Mutating a nanobody against a Paraglaciecola DUF3224 protein

A tryptophan on a beta strand marks the site where this nanobody met its target, a DUF3224 domain-containing protein from Paraglaciecola. The site also includes other aromatic residues, a run of glutamates and several short loops. Every structure and binding outcome described here was predicted by computer, and none was measured.

Target sequence: MQNLTGQFQIKDWQETTQSEYEEGKRSLAKVKLEYSGDIVGTSDLQYLLSYQADGSAEFVGFETIQASVNDISGYLILRHLGQFVNGVASSQFEIIQSSIDDNLIGLKGDFTSGENGVAGYTIHLN

Starting nanobody: QVQLVESGGGLVQAEGSLRLSCLVSGDAFDASGIGWYRQAPGKQREFVARIAWRDRINYADSVRGRFTISKDNSKKTLYLQMGSLQPEDTAVYYCRLLFFSTYWGQGTQVTVSS

Predicted structure:
């Protein structure tokens, strides 16, 4: 298998409204995730979310995963660009730092949420 | 961790009333939408009522005028006041929350006897 795949579960979500405006709001979310599959570990991330009038959102953020990949432990730092539409969150992200394997740096991936705080992820190998 | 717990279901005679509650744990209660769905045996889960973004309220045509959705932000609780109940309203009623994901409760049974 060339790609790294698996799931994560949202374990904690603390969101604070930063500003409100007529047709939406901006929030900061502090989130903890638990990863399984090819990446095994836990993460802390922060999303900055811009909600639109219909309750959809666009978000950006940084995530630090404390992970094991191929039995090598360390951390990964991901940069996210994503959206939440009609109950589904998705992100295109890039690994911008790695202490596990330098070959992971620059790889892109994505996730799509399912139900009850679970999402599937894929990291694409070049 | 987001959890949804429904309560208030039960057996009621036709033309009767029930009030359902959905308690939301965690910081998710002010999310982009929260509402009620129901599923009768052998049928698809169907929309009942929703409080959407900015407190906009929507009802399915089949319940408009008989059901009232409301919420109490301080108690993190969503309510469904059901009046003029008919046997066709018999179903498992589910709370649904849109918060980065779609969350469902385990459901509460409502049975309306003739």
């Amino acid at each position: 298998m060339q790609n790294l795949t698996g799931q994560f579960q949202i374990k904690d979500w603390q969101e604070t409204t930063q500003s409100e405006y007529e047709e939406g709001k901006r929030s900061l979310a502090k989130v903890k995730l638990e990863y399984s599959g090819d990446i095994v570990g836990t993460s802390d991330l922060q999303y900055l979310l811009s909600y639109q009038a219909d309750g959809s959102a666009e978000f950006v953020g940084f995530e630090t995963i404390q992970a094991s990949v191929n039995d090598i432990s360390g951390y990964l730092i991901l940069r996210h660009l994503g959206q939440f539409v009609n109950g589904v969150a998705s992100s295109q992200f890039e690994i911008i730092q790695s202490s596990i394997d330098d070959n992971l740096i620059g790889l892109k991936g994505d996730f799509t949420s399912g139900e009850n705080g679970v999402a599937g992820y894929t990291i694409h190998l070049n | 961790q987001v959890q949804l717990v429904e309560s208030g279901g039960g057996l009621v005679q036709a033309e009767g009333s029930l009030r359902l509650s959905c308690l939301v744990s965690g910081d998710a209660f002010d999310a982009s939408g929260i509402g009620w769905y129901r599923q009768a045996p052998g049928k698809q889960r169907e929309f009942v009522a929703r409080i959407a973004w900015r407190d906009r309220i929507n009802y399915a045509d089949s319940v408009r005028g008989r059901f009232t959705i409301s919420k109490d932000n301080s108690k993190k609780t969503l309510y469904l006041q059901m009046g003029s109940l008919q046997p066709e309203d018999t179903a498992v009623y589910y709370c649904r929350l849109l918060f980065f994901s779609t969350y469902w409760g385990q459901g509460t049974q409502v049975t309306v006897s003739s």

Numbering is sequential along each chain and follows no antibody scheme. Initially, binder F99 and F100 in CDR3 lay against target W13, binder W53 in CDR2 sat among target K25, Y51 and their neighbours, and binder residues 101 to 104 ran along the target loop at N116. Each round mutated the baseline, meaning the best binder so far.

Round 1. Together, S32R in CDR1 and L98I and F99L in CDR3 reduced predicted binding. Binder S32 had rested on target G55 and binder F99 on target W13, while binder L98 grazed target F84 and G87. The variant could not be placed reliably, and no single mutation could be blamed.

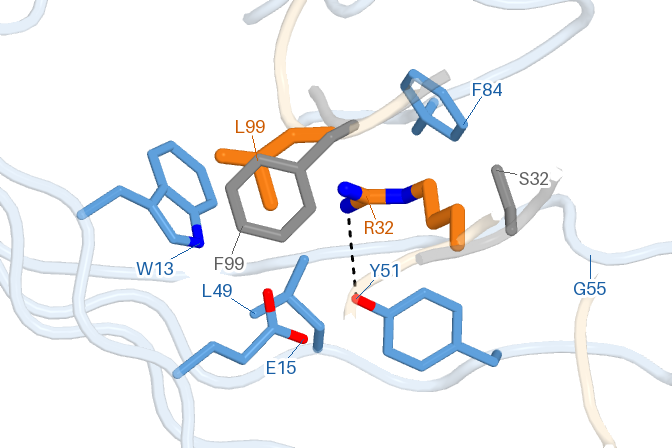
S32R and F99L near target W13, Y51 and G55, with old side chains in gray, new ones in orange and target residues in blue. These views use one predicted model apiece and draw its polar contacts as dashes; some don't hold up in repeat predictions, and the text doesn't count them.

Round 2. With A28L in CDR1, the binder was predicted to hold the target more loosely. The alanine had made no lasting contact and the variant had no dependable pose, so the contacts left this loss unexplained.

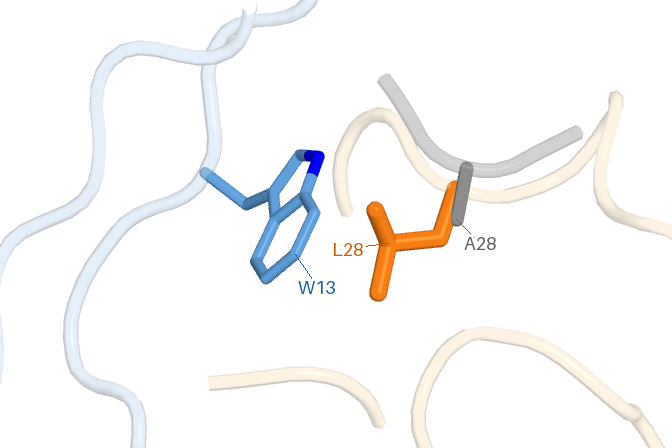
A28L, shown with target W13.

Round 3. Under W53S in CDR2 with L98T and F99A in CDR3, computed affinity moved sharply downward. Binder W53 had covered target G24, K25, Y51 and A53 to G55, hydrogen bonding to the A53 backbone. All three side chains shrank, and the lost nonpolar surface may explain why no clear pose emerged.

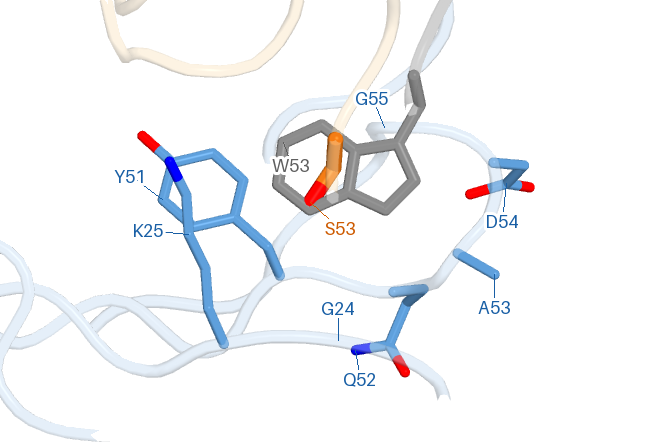
W53S among target G24, K25, Y51 and A53.

Round 4. Owing to F100I in CDR3, the modelled complex weakened greatly. The phenylalanine had reached a hydrophobic cluster of target I10, W13, Y47, F59, A89 and F111. Isoleucine gave no reliable pose; though also hydrophobic, its shorter, branched shape probably could not stand in for the ring.

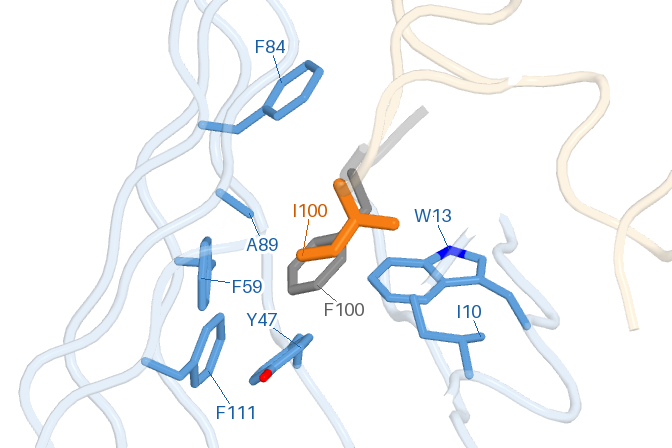
F100I with target I10, W13, Y47, F59 and F111.

Round 5. The R54L variant seemed, in the prediction, to bind about as strongly as the baseline. This CDR2 arginine had only brushed target Y21 to G24, and leucine likewise skimmed target E22 and A53, suggesting that neither contributed much. The starting design remained the baseline.

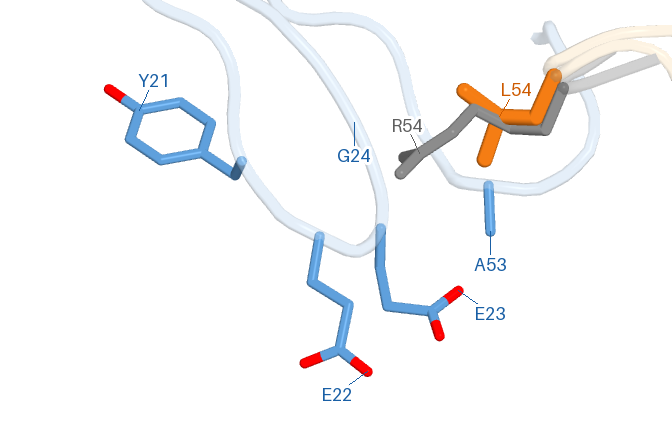
R54L beside target Y21 to G24 and A53.

Round 6. Modelled with the target, the variant carrying R54K, F99V and F100G appeared a stronger binder, and it became the baseline. In CDR2, the lysine hydrogen bonded to the backbone of target Y21. In CDR3, the valine kept contact with target W13, while the glycine gave up the ring's packing in the hydrophobic cluster. Binder W53 gained target E23, although binder S32 left target G55 and binder S101 lost its bonds to target G114 and N116. Glycine may have let the loop settle differently, but the three mutations were not tested separately.

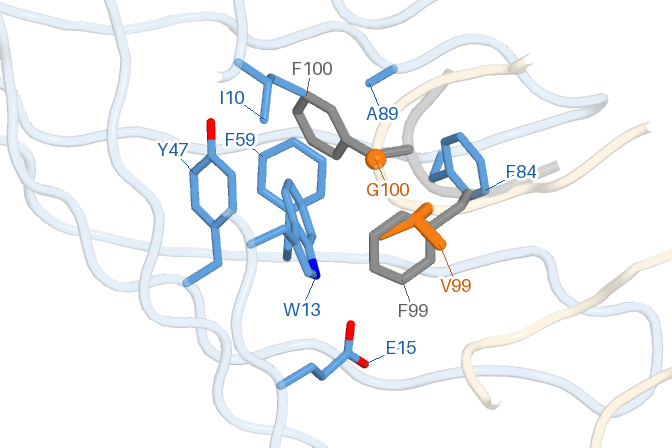
F100G and F99V near target I10, W13 and F84.

Round 7. In this binder, T102N greatly reduced predicted binding. The CDR3 threonine had paired its backbone with those of target G87 and N116 and made a further hydrogen bond to that glycine. Asparagine yielded no trustworthy pose, perhaps because it lacks the branching and closely held hydroxyl that suited this arrangement.

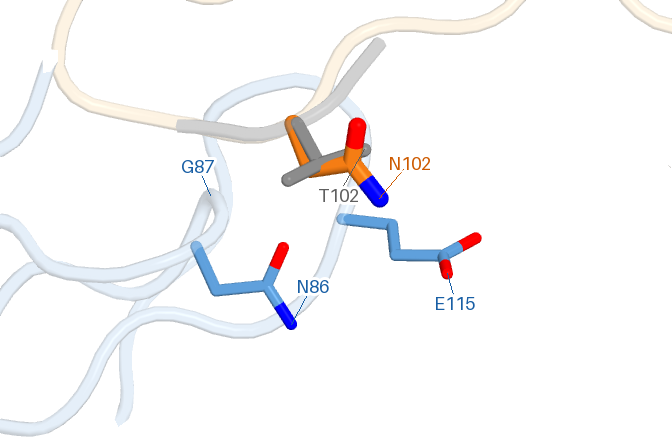
T102N near target N86, G87 and E115.

Round 8. As for S32T in CDR1, the variant was predicted to bind much like the baseline and was not kept. Both serine and threonine lay against target Y51. Binder S101 regained its bond to the target G114 backbone, without evident benefit.

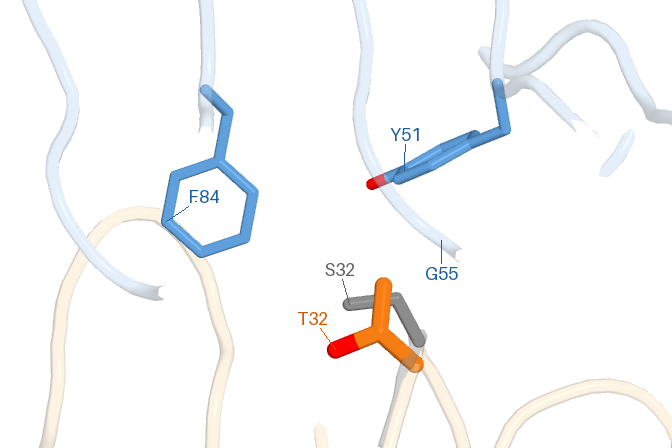
S32T with target Y51, G55 and F84.

Round 9. Under A31H in CDR1, computed affinity hardly moved, and the baseline stayed. The alanine had grazed target K25, whereas histidine leaned on target E15 and bonded to its backbone. Binder S32 meanwhile lost target Y51, so gain and loss may have cancelled.

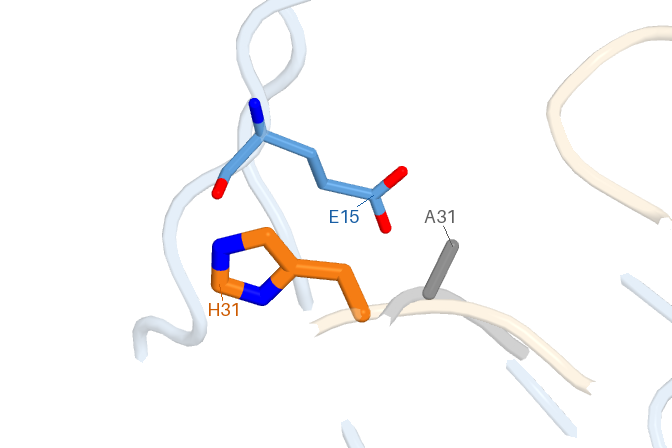
A31H beside target E15.

Round 10. Owing to L98D in CDR3, the modelled complex strengthened, and the mutation was carried forward. Leucine had packed against target F84; aspartate touched both F84 and G87. Binder R96 now hydrogen bonded to the side chain and backbone of target N86, and binder S32 traded its contact with target Y51 for a bond to the target G55 backbone. The carboxylate may have helped orient the nearby arginine, an example of how a mutation can act through its neighbours.

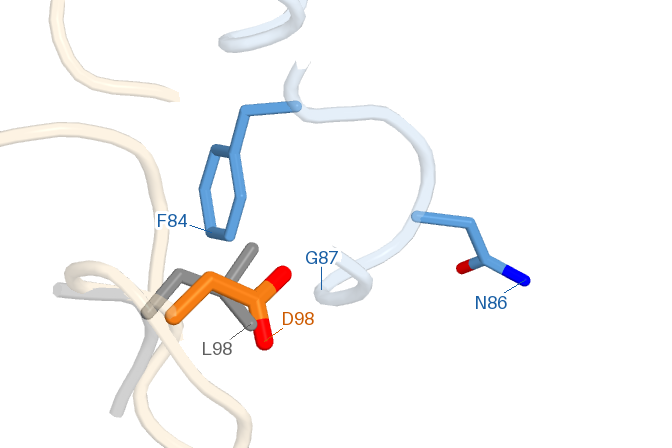
L98D with target F84, N86 and G87.

Round 11. The G100A variant seemed, by computation, to bind far less strongly than the baseline. The glycine had only skirted target I10, W13, F84, A89 and S113, yet adding a methyl group left no convincing pose. Since phenylalanine had once fitted here, size alone was an unlikely cause; the altered CDR3 may have needed a backbone shape that glycine adopts most easily.

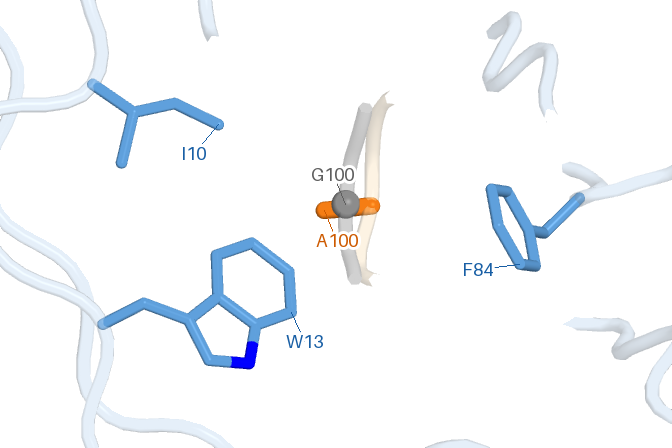
G100A near target I10, W13 and F84.

Round 12. Modelled in the complex, the A52T variant appeared a much stronger binder and became the baseline. This CDR2 alanine had scarcely reached target A53, but threonine hydrogen bonded to that residue's backbone and packed against target D54. Binder S32 gained packing against target Y51 and G55, and binder W53 reached target E20, although binder K54 lost its bond to target Y21. Offering both a hydroxyl and a methyl group, threonine plausibly anchored CDR2 on this target loop.

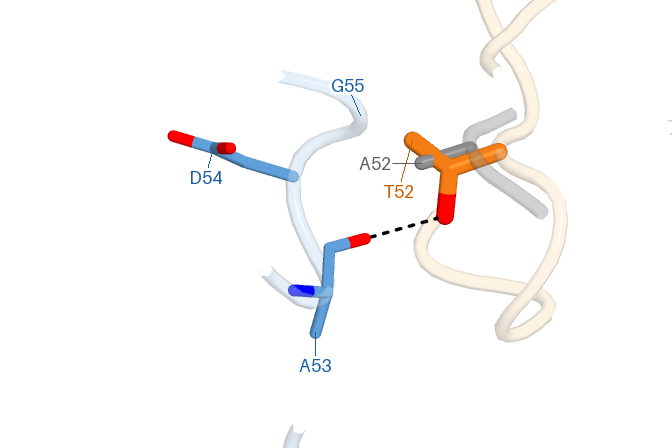
A52T beside target A53, D54 and G55.

Round 13. In combination, W53D and R56S in CDR2 and Y103S in CDR3 severely reduced predicted binding. Binder W53 had spanned target E20, G24, K25 and Y51 to A53, binder R56 had formed a salt bridge with target E23, and binder Y103 had covered target N116 and G117. No reliable pose remained. Losing two rings and making CDR2 more negative near target glutamates could both have contributed.

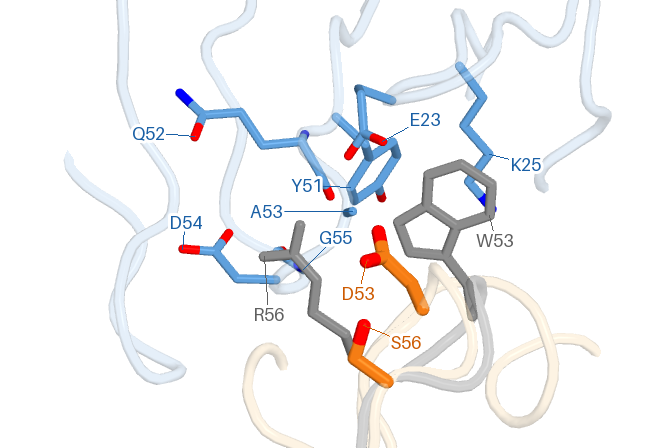
W53D and R56S, with the variant laid onto the earlier design's pose, near target E23, K25 and Y51.

Round 14. With K54H, D98Q and Y103L, the binder was predicted to hold the target more loosely. In CDR2, histidine kept the lysine's contacts with target E22 and A53 but lacked its salt bridge to target E20. In CDR3, glutamine still touched target F84 and G87, while leucine retained target N116 and lost G117. Binder S32 also slipped off target G55. Any of these losses might have mattered.

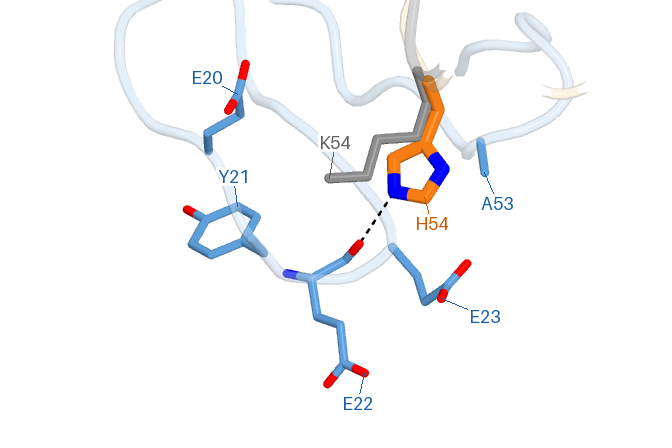
K54H near target E20, E22 and A53.

Round 15. Under W53M and K54Y in CDR2 with R96F in CDR3, computed affinity fell steeply. Of the tryptophan's partners, methionine kept only target K25 and Y51. Tyrosine bonded to the backbones of target Y21 and G24 but offered no charge for target E20, and phenylalanine lost the arginine's bonds to target N86. The new contacts apparently could not offset losses across both loops.

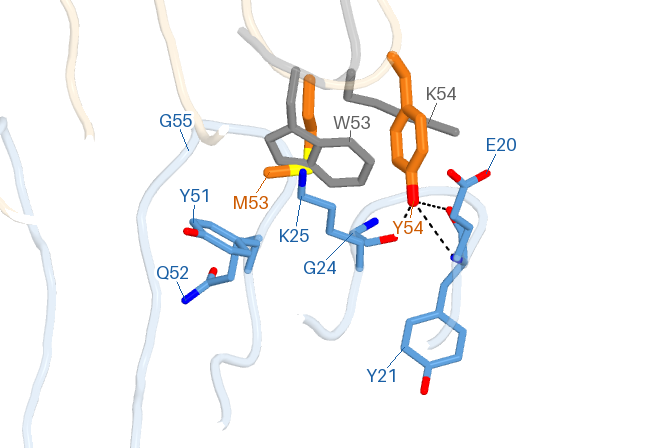
W53M and K54Y among target E20, Y21, G24, K25 and Y51.

Round 16. Owing to Y103E in CDR3, the modelled complex weakened greatly. The tyrosine had lain over target N116 and G117, whereas glutamate hardly reached the asparagine. A flat ring probably suits this glycine-bearing loop better than a flexible, charged chain. Contacts shifted elsewhere too: some appeared, such as binder V99 with target F84, but binder K54 lost its salt bridge to target E20.

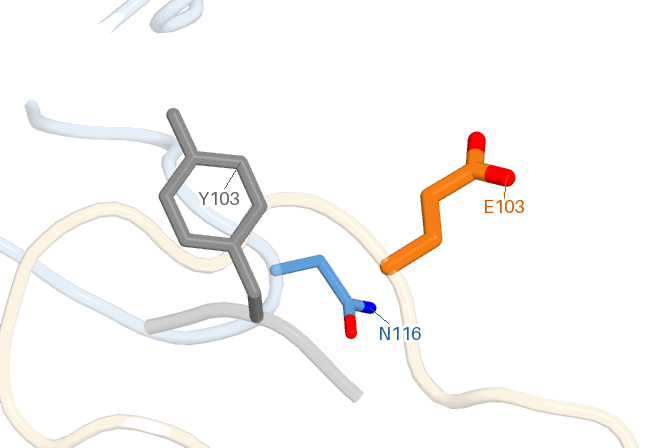
Y103E beside target N116, with the old binder laid onto the new pose.

Round 17. The W53Q variant seemed, in the prediction, to bind less strongly than the baseline. Glutamine preserved this CDR2 position's hydrogen bond to the target Q52 backbone and its contact with target K25, but lost target E20, G24, Y51 and A53. Binder K54 shifted its bonding from target E22 to target Y21 and G24. Because the bond to target Q52 survived, the tryptophan's value probably lay in its broad surface.

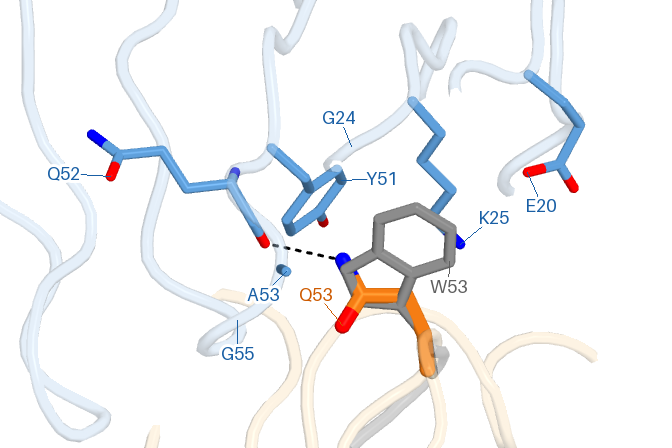
W53Q among target E20, G24, K25, Y51 and Q52.

The best design was the baseline set in round 12, carrying A52T, R54K, L98D, F99V and F100G. It had a confidently modelled interface and was predicted to bind far better than the starting nanobody.

Final nanobody: QVQLVESGGGLVQAEGSLRLSCLVSGDAFDASGIGWYRQAPGKQREFVARITWKDRINYADSVRGRFTISKDNSKKTLYLQMGSLQPEDTAVYYCRLDVGSTYWGQGTQVTVSS

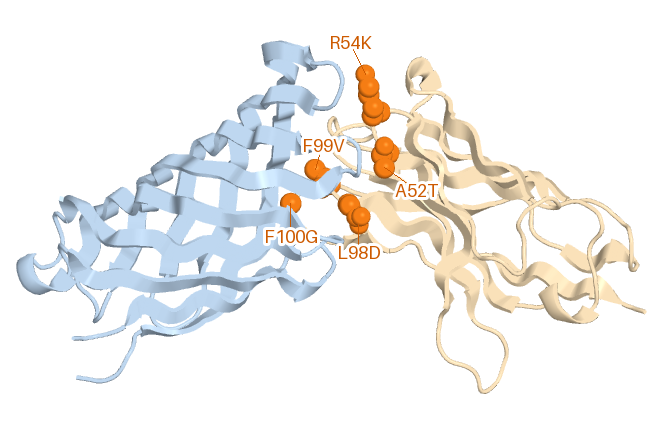
The whole final complex, with the target in pale blue, the binder in pale orange and side chains that differ from the start as orange spheres.

Against this target, the predictions favored aromatic packing surrounded by hydrogen bonds to the target's backbone. In the binder's CDR2, that meant threonine at 52 against target A53 and D54, and tryptophan at 53 across target K25 and Y51. Positive side chains at binder 54 and 56 met target E20 and E23, although their individual worth was not established.

In the binder's CDR3, the predictions favored aspartate at 98, accompanied by arginine at 96 facing target N86, and valine at 99 on target W13 followed by glycine at 100. They also favored threonine at 102 between target G87 and N116, and tyrosine at 103 over target N116 and G117. They argued against shrinking binder W53, exchanging binder Y103 for an acid, and assuming that modest mutations such as G100A or T102N are harmless. None of the CDR1 mutations tried brought a predicted gain.